Researcher: The target is a bacterial response regulatory domain-containing protein: MIESRPGPWRIYLVDDRPSNMGFIRDALLTNGHELQTFVDGPTALRSIQQRPPDFVLLDLEMPGMSGMEVLRKIRETDRLSDVIVVVLSAHPKREVEDESRKAGANEVLGKPMPLRLLRKVLLELKLQQ

The starting design is an 86-residue minibinder: MSVMEELAEELIKRHPDEKLLDTLQDGNYLYVLLQYKPDGLFQVLIIREDKDGVAELAMVTPYKKPISPKDAIKNAMKIAEEYLKQ

The predicted pose of the binder on its target:
Amino acid sequence: MIESRPGPWRIYLVDDRPSNMGFIRDALLTNGHELQTFVDGPTALRSIQQRPPDFVLLDLEMPGMSGMEVLRKIRETDRLSDVIVVVLSAHPKREVEDESRKAGANEVLGKPMPLRLLRKVLLELKLQQ
Amino acid sequence: MSVMEELAEELIKRHPDEKLLDTLQDGNYLYVLLQYKPDGLFQVLIIREDKDGVAELAMVTPYKKPISPKDAIKNAMKIAEEYLKQ
């Protein structure tokens, strides 16, 4: 049982719309976590590979490199195996959820989501490590 | 100014690419309609005040094409009913 407050965690937010992740970032900052946002897959991947975060919150629907491709590249890299990836999807169909989990996502959340749910999911996933 | 309005102001100040269009308070919820300047899409912040008087950002709606501000806020209120107000 974990009795101390978790963190701080390093959390990367990947979404092509900076303001969307920016508000989520601000909400999470009040928990003392370190947050960084990325607007495209290639830039996110470079940073993930250079300084692996604890979590990646990953939007699937991005122009250019999709979130699914980002997920696959993370999972192809052995030293990133401990990175927790939470996929965010605006239209979570069962097929998208199944495909994301097969590709190695630790969880899939639909948008919109209550931010208390997001915090709960992150804690649960970290505790499972 | 309420604790929810104070939080909304703090959040908006950090996001200069968002334009405030309208707000609506309904009980312990504040709905804040924003327009993203680069593409004009709409987003609503849903802020909640708990019983201890603490405001928090409860939810952020997905970006949507512009519609009337009243309808955009009405849609966000429906989302809050479905996901937050059990």

Where do they meet?

Modeller: The target offers a helix bearing Ser19, Asn20 and Phe23, nearby Arg17, and the stretch from Gly110 to Arg116. The binder faces these with a sheet and flanking helices. Every structure and outcome here is a prediction, with nothing measured. Each mutant is compared with the parent, the best design so far.

Researcher: What do L57F and P62K do?

Modeller: The mutant underperforms badly in silico. On binder strand 4, Phe57 keeps leucine's contacts with target Phe23 and Leu115 and adds Ile24 and Ala27. Lys62, however, gives up proline's contact with target Pro112, and binder Asp39 loses its salt bridge to target Arg17.

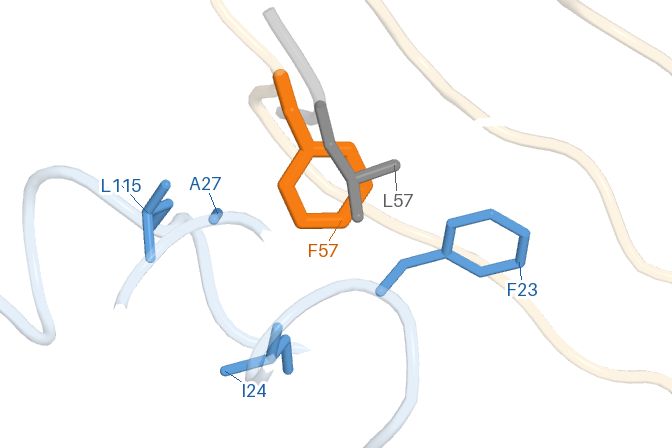
L57F near target Phe23, Ile24, Ala27 and Leu115, with the old side chain gray, the new orange and target residues blue. In every panel, a dashed line is a polar contact in that particular model; a bond that most other predictions lack is treated as absent in the text.

Researcher: And L11M, R48E and M59R?

Modeller: They are predicted to bind far worse, with no reliable placement. Leu11, on helix 1, lay against target Phe23, and Arg48 sat near like-charged target Arg116. Met59 covered target Pro112, Met113 and Pro114, a nonpolar patch that may suit arginine poorly.

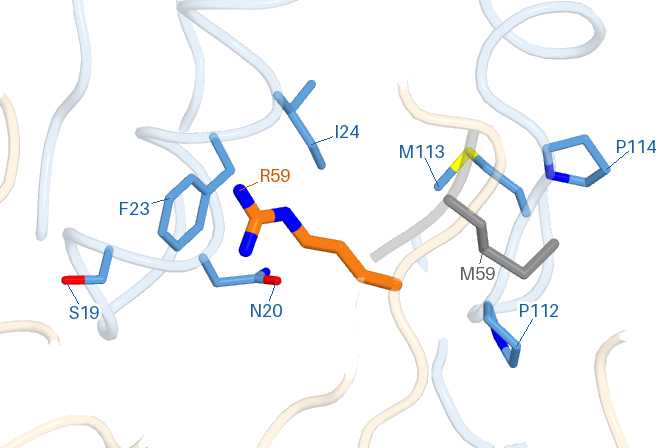
M59R laid onto the parent's pose, near target Phe23 and Pro112 to Pro114.

Researcher: What about D39Y, V60G and T61M?

Modeller: The modelled interaction gets much weaker, and the arrangement becomes uncertain. Tyrosine cannot make the loop's salt bridge to target Arg17. Val60 and Thr61 only grazed the target, but glycine could destabilize their strand.

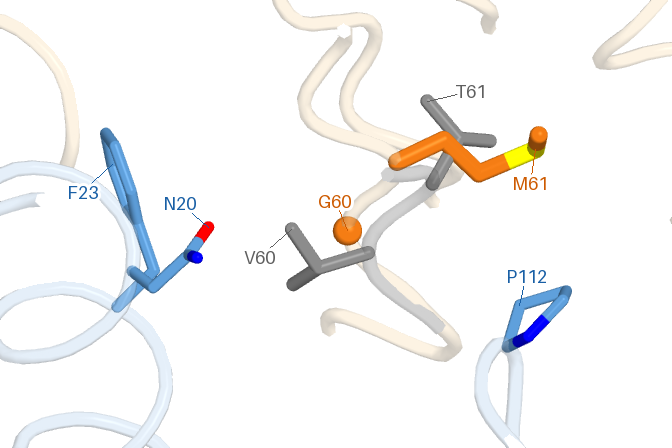
V60G and T61M near target Asn20, Phe23 and Pro112.

Researcher: How do R14N and I46V fare?

Modeller: They outperform the parent and are carried forward. Arg14, on helix 1, only brushed target Asp26, and neither Asn14 nor Val46, on strand 3, holds a lasting contact. The effect looks indirect: binder Gln43 now meets target Phe23 and binder Lys64 pairs with target Asp16, while Pro62 trades target Pro112 for Asn20.

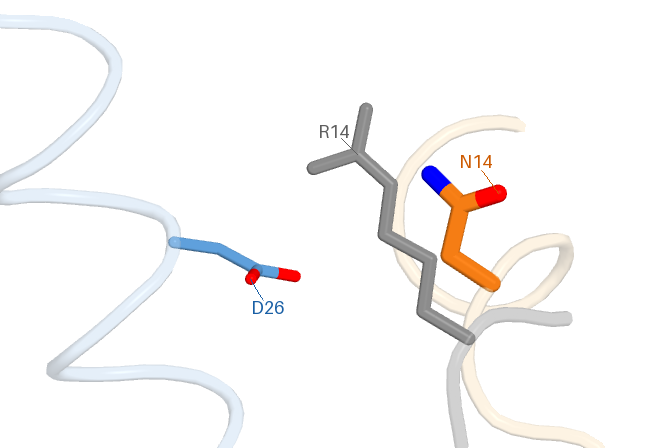
R14N beside target Asp26.

Researcher: What happens with A58F and M59W?

Modeller: That mutant is far inferior by the score. Both strand 4 aromatics reach target Pro114, but position 58 loses its backbone hydrogen bond to target Leu115, and binder Leu84 leaves Pro114. The rings may crowd the strand's edge.

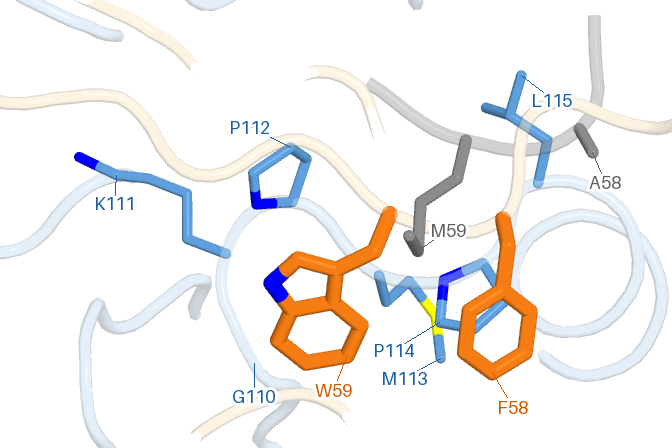
A58F and M59W along target Gly110 to Leu115.

Researcher: And E18K, L45N and A58V?

Modeller: Predicted binding is much worse, and the complex cannot be placed with confidence. Glu18, on strand 1, hydrogen-bonded to target Ser19 and touched Phe23. Leu45, on strand 3, also met that ring, a poor partner for polar asparagine. Whether Val58 preserves the backbone bond is unknown.

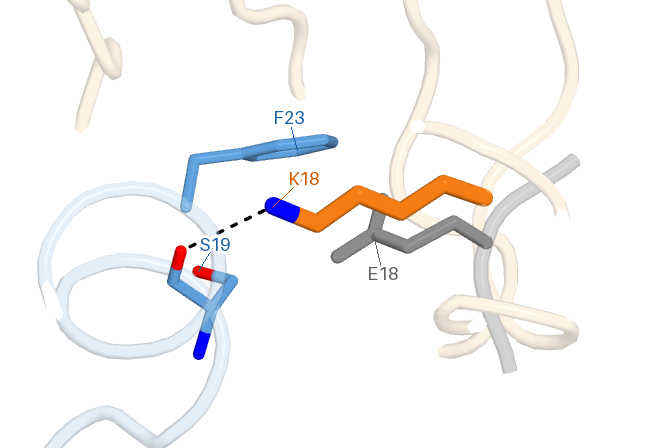
E18K near target Ser19 and Phe23.

Researcher: What comes of Q43K and K64D?

Modeller: The score is about level, so the parent stays. On strand 3, Lys43 touches target Ser19 and Phe23 without glutamine's hydrogen bonds. In the loop, Asp64 gives up salt bridges to target Asp16 and Asp59 but also ends a like-charge approach to target Lys111. Those polar links appear dispensable.

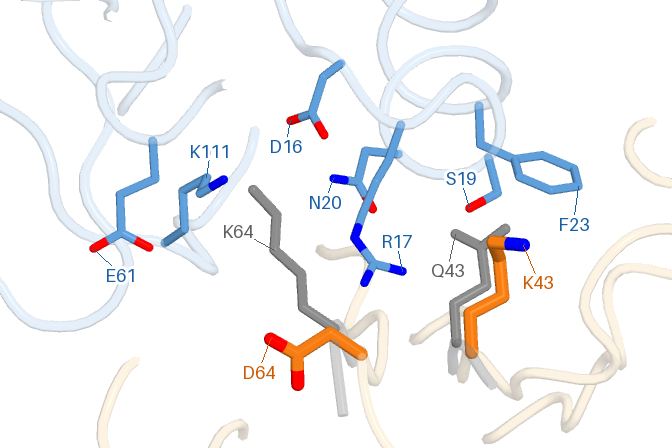
Q43K and K64D near target Asp16, Arg17, Ser19, Phe23 and Lys111.

Researcher: How about L11I, E56K and L84F?

Modeller: The modelled interaction weakens. Ile11 still meets target Phe23, and Phe84, on helix 2, still meets target Pro114. Reversing the charge at 56, on strand 4, removes a salt bridge to target Arg116, a plausible cost despite new nonpolar contacts elsewhere.

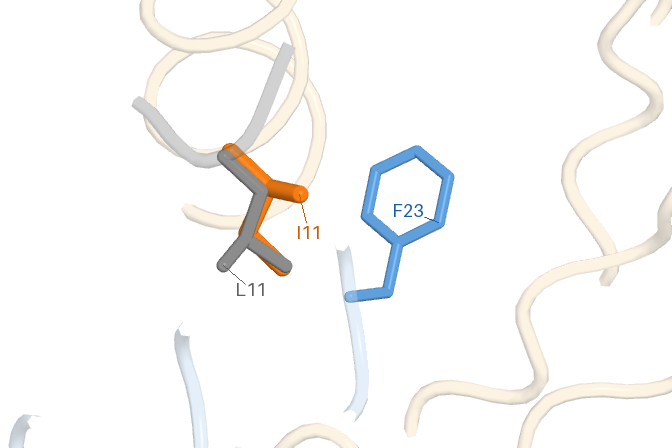
L11I beside target Phe23.

Researcher: And L41D together with K64D?

Modeller: This pair underperforms heavily in silico. On strand 3, Asp41 replaces leucine's contact with target Arg17 by a salt bridge, while Asp64 again loses lysine's pairings. K64D was tolerated earlier, so suspicion falls on Asp41 or the combination, perhaps because both add negative charge near the target's acidic residues.

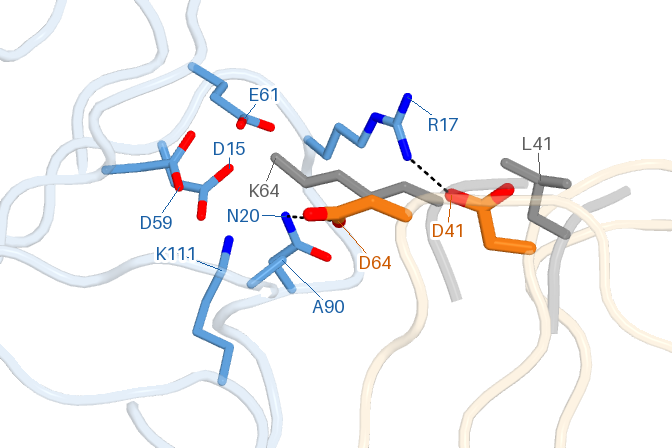
L41D and K64D near target Asp15, Arg17, Asp59, Glu61 and Lys111.

Researcher: What do L34F, L41I and E56Q give?

Modeller: A far inferior score, without a dependable docking position. Leu34, on strand 2, lay against target Phe23, where a ring may not fit. Leu41 touched target Arg17, and neutral Gln56 cannot form a salt bridge with target Arg116. Any of these could contribute.

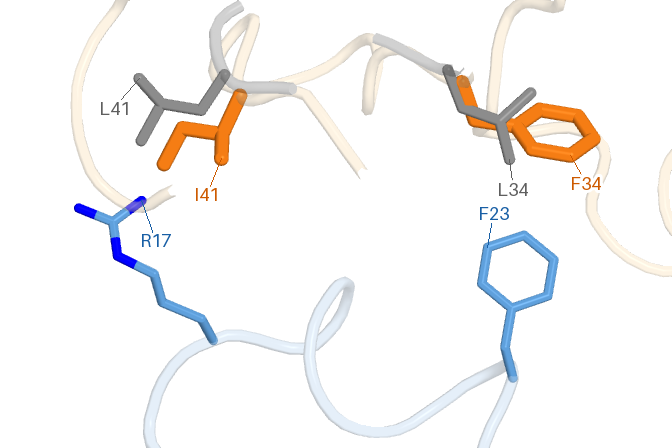
L34F and L41I near target Arg17 and Phe23.

Researcher: What about M59A, T61L and I79Q?

Modeller: They are predicted to bind worse. Leu61, on strand 4, and Gln79, on helix 2, maintain contact with target Pro112. Ala59 only grazes target Met113, where methionine covered both residues, so it may leave a gap.

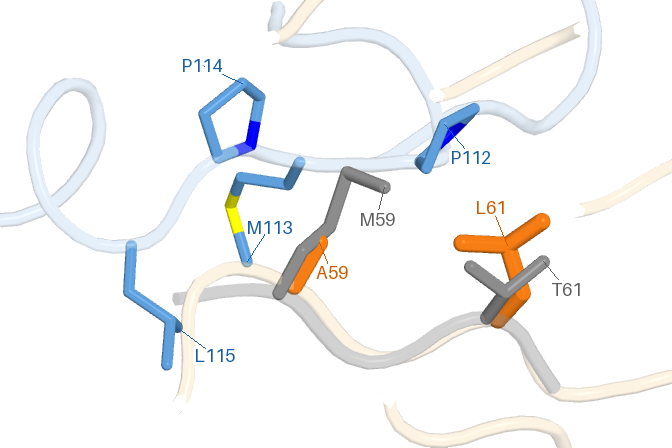
M59A and T61L beside target Pro112 to Leu115.

Researcher: And Y36H, E56Q and V60I?

Modeller: The modelled interaction gets far weaker. His36, on strand 2, retains tyrosine's contact with target Ser19, and Ile60 reaches further than valine, meeting target Phe23, Ile24 and Leu115. But the salt bridges from 56 to target Arg116 and from 64 to target Asp16 disappear.

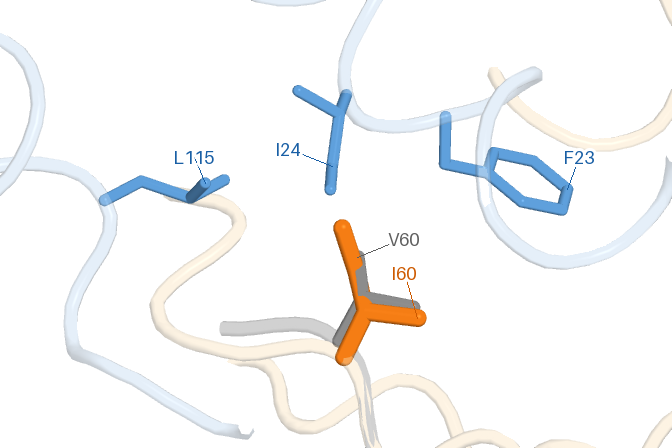
V60I near target Phe23, Ile24 and Leu115.

Researcher: How do L34M, E56D and V60I compare?

Modeller: They underperform by a wide margin. Asp56 keeps the bridge to target Arg116, but Met34 slips away from target Phe23 while Ile60 presses against Phe23 and Ile24. Both Ile60 mutants fare poorly, hinting at crowding, though neither isolates it.

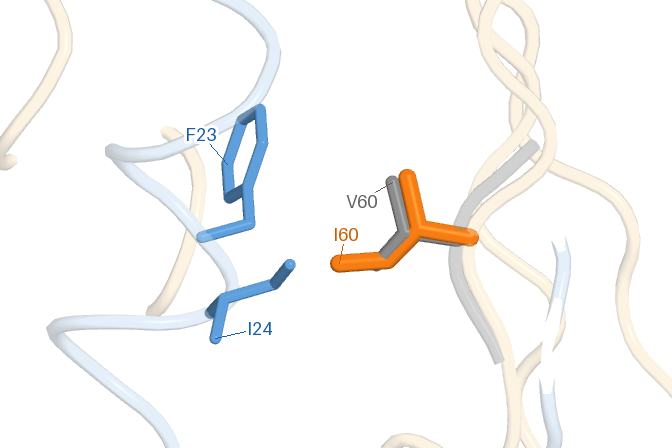
V60I beside target Phe23 and Ile24.

Researcher: What happens with A58Y and M59Y?

Modeller: Predicted binding is far worse. Tyr58 touches target Pro114 and preserves the backbone bond to Leu115, while Tyr59 keeps target Pro112 but loses Met113. Retaining that bond is evidently not enough, and paired aromatics again seem ill suited here.

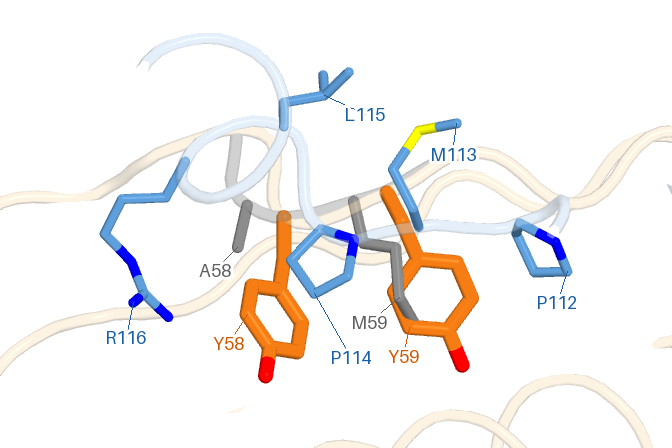
A58Y and M59Y along target Pro112 to Arg116.

Researcher: And H15N, R48L and K64N?

Modeller: This mutant is superior by the score and becomes the parent. Asn15, in a loop, keeps histidine's contacts with target Gly22, Phe23 and Asp26 and adds a hydrogen bond to Arg25. Leu48, on strand 3, and Asn64 remove positive charges near target Arg116 and Lys111, respectively. Reduced repulsion may help, even though position 64 loses its salt bridges.

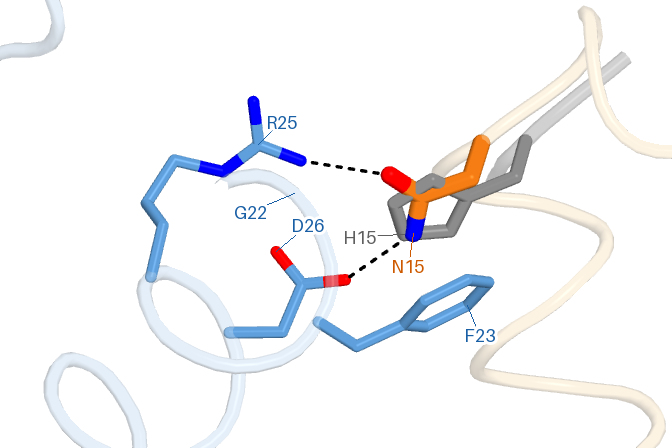
H15N near target Gly22, Phe23, Arg25 and Asp26.

Researcher: What do E18F, A58E and N64T do?

Modeller: The modelled interaction is essentially unchanged, so they are not kept. Phe18 lies against target Ser19 and Phe23 without glutamate's hydrogen bond, and Thr64, like asparagine, skims target Arg17. Glu58 keeps the backbone bond and pairs with target Arg116, showing that this position can accept more than alanine.

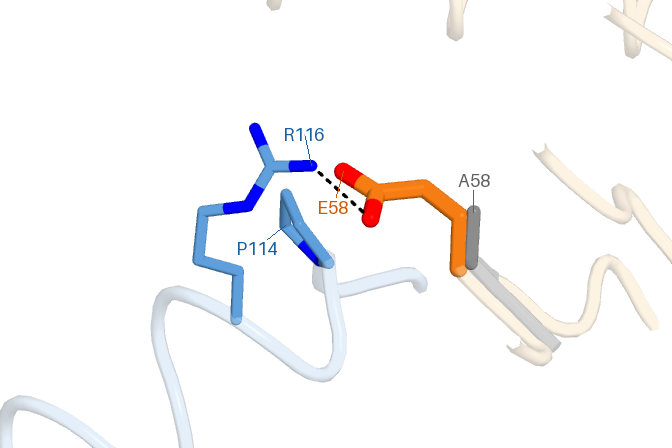
A58E near target Pro114 and Arg116.

Researcher: How about L34F, L45F and L84N?

Modeller: They underperform severely, leaving no trustworthy model of the complex. Leu34 and Leu45 both bordered target Phe23, and larger rings may fill the space it needs. Asn84 also replaces the nonpolar side chain that lay against target Pro114.

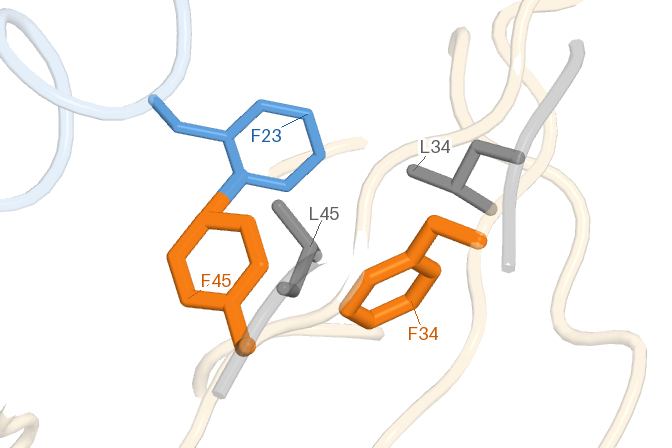
L34F and L45F around target Phe23.

Researcher: And N15S, E18F and Y83K?

Modeller: They are predicted to bind better and are carried forward. Ser15 sheds asparagine's hydrogen bonds but still touches target Phe23, and Phe18 again meets target Ser19 and Phe23. On helix 2, Lys83 keeps tyrosine's contact with target Pro114 and adds hydrogen bonds to the backbone of Gly110 and Pro112. Its amine suits backbone carbonyls and may explain the gain, though it is not isolated. Binder Asp39 loses its bridge to target Arg17.

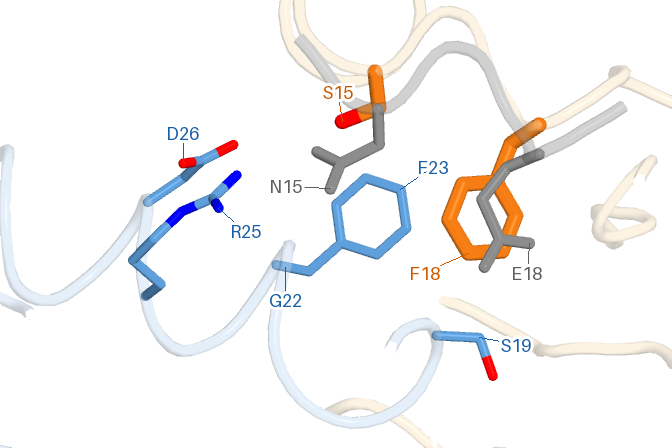
N15S and E18F near target Ser19, Phe23, Arg25 and Asp26.

Researcher: What comes of Y36H, L41R and K83R?

Modeller: They perform about the same in silico, and the parent stands. His36 still meets target Ser19. Arg41 brings a like charge near target Arg17, which leucine only brushed. Arg83 bonds to the backbone of target Lys111 and Pro112, apparently filling lysine's role.

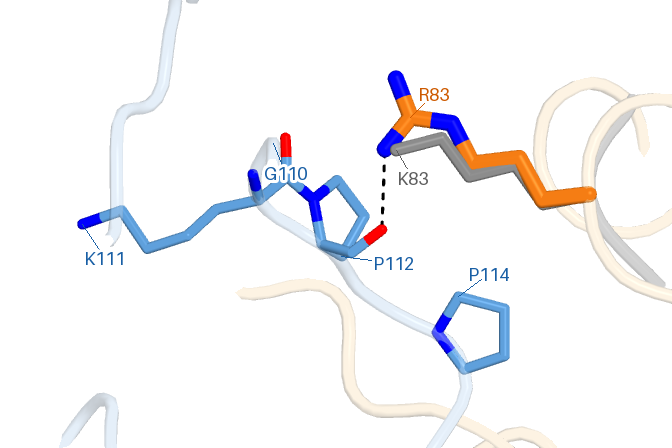
K83R beside target Gly110, Lys111, Pro112 and Pro114.

Researcher: Which design is best overall?

Modeller: The one carrying R14N, H15S, E18F, I46V, R48L, K64N and Y83K. It is far superior to the start by the score, with a confidently predicted interface: MSVMEELAEELIKNSPDFKLLDTLQDGNYLYVLLQYKPDGLFQVLVILEDKDGVAELAMVTPYNKPISPKDAIKNAMKIAEEKLKQ

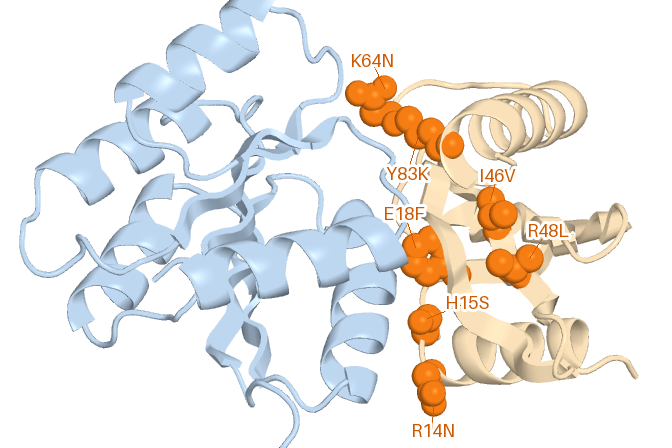
The final complex, with the target pale blue, the binder pale orange and side chains that differ from the start as orange spheres.

Researcher: So what does this target want from a binder?

Modeller: The predictions favor a mostly nonpolar surround for target Phe23, made from binder Leu11, Leu34 and Leu45 and edged by Ser15 and Phe18. Tyr36 and Gln43 attend to target Ser19.

Along target Gly110 to Leu115, they favor a backbone hydrogen bond from binder position 58, flexible Met59, and nonpolar Leu57, Ile79 and Leu84. A long basic side chain at 83 can bond to the target's backbone. Near target Arg116, they favor glutamate at 56 and a neutral residue at 48, while 64 can be neutral and polar.

The things to avoid are paired aromatics at 58 and 59, extra bulk at 34, 45 or 60, and paired acids at 41 and 64. Those cautions come from combined substitutions, so individual blame is uncertain, but an added contact or salt bridge often fails to improve predicted binding.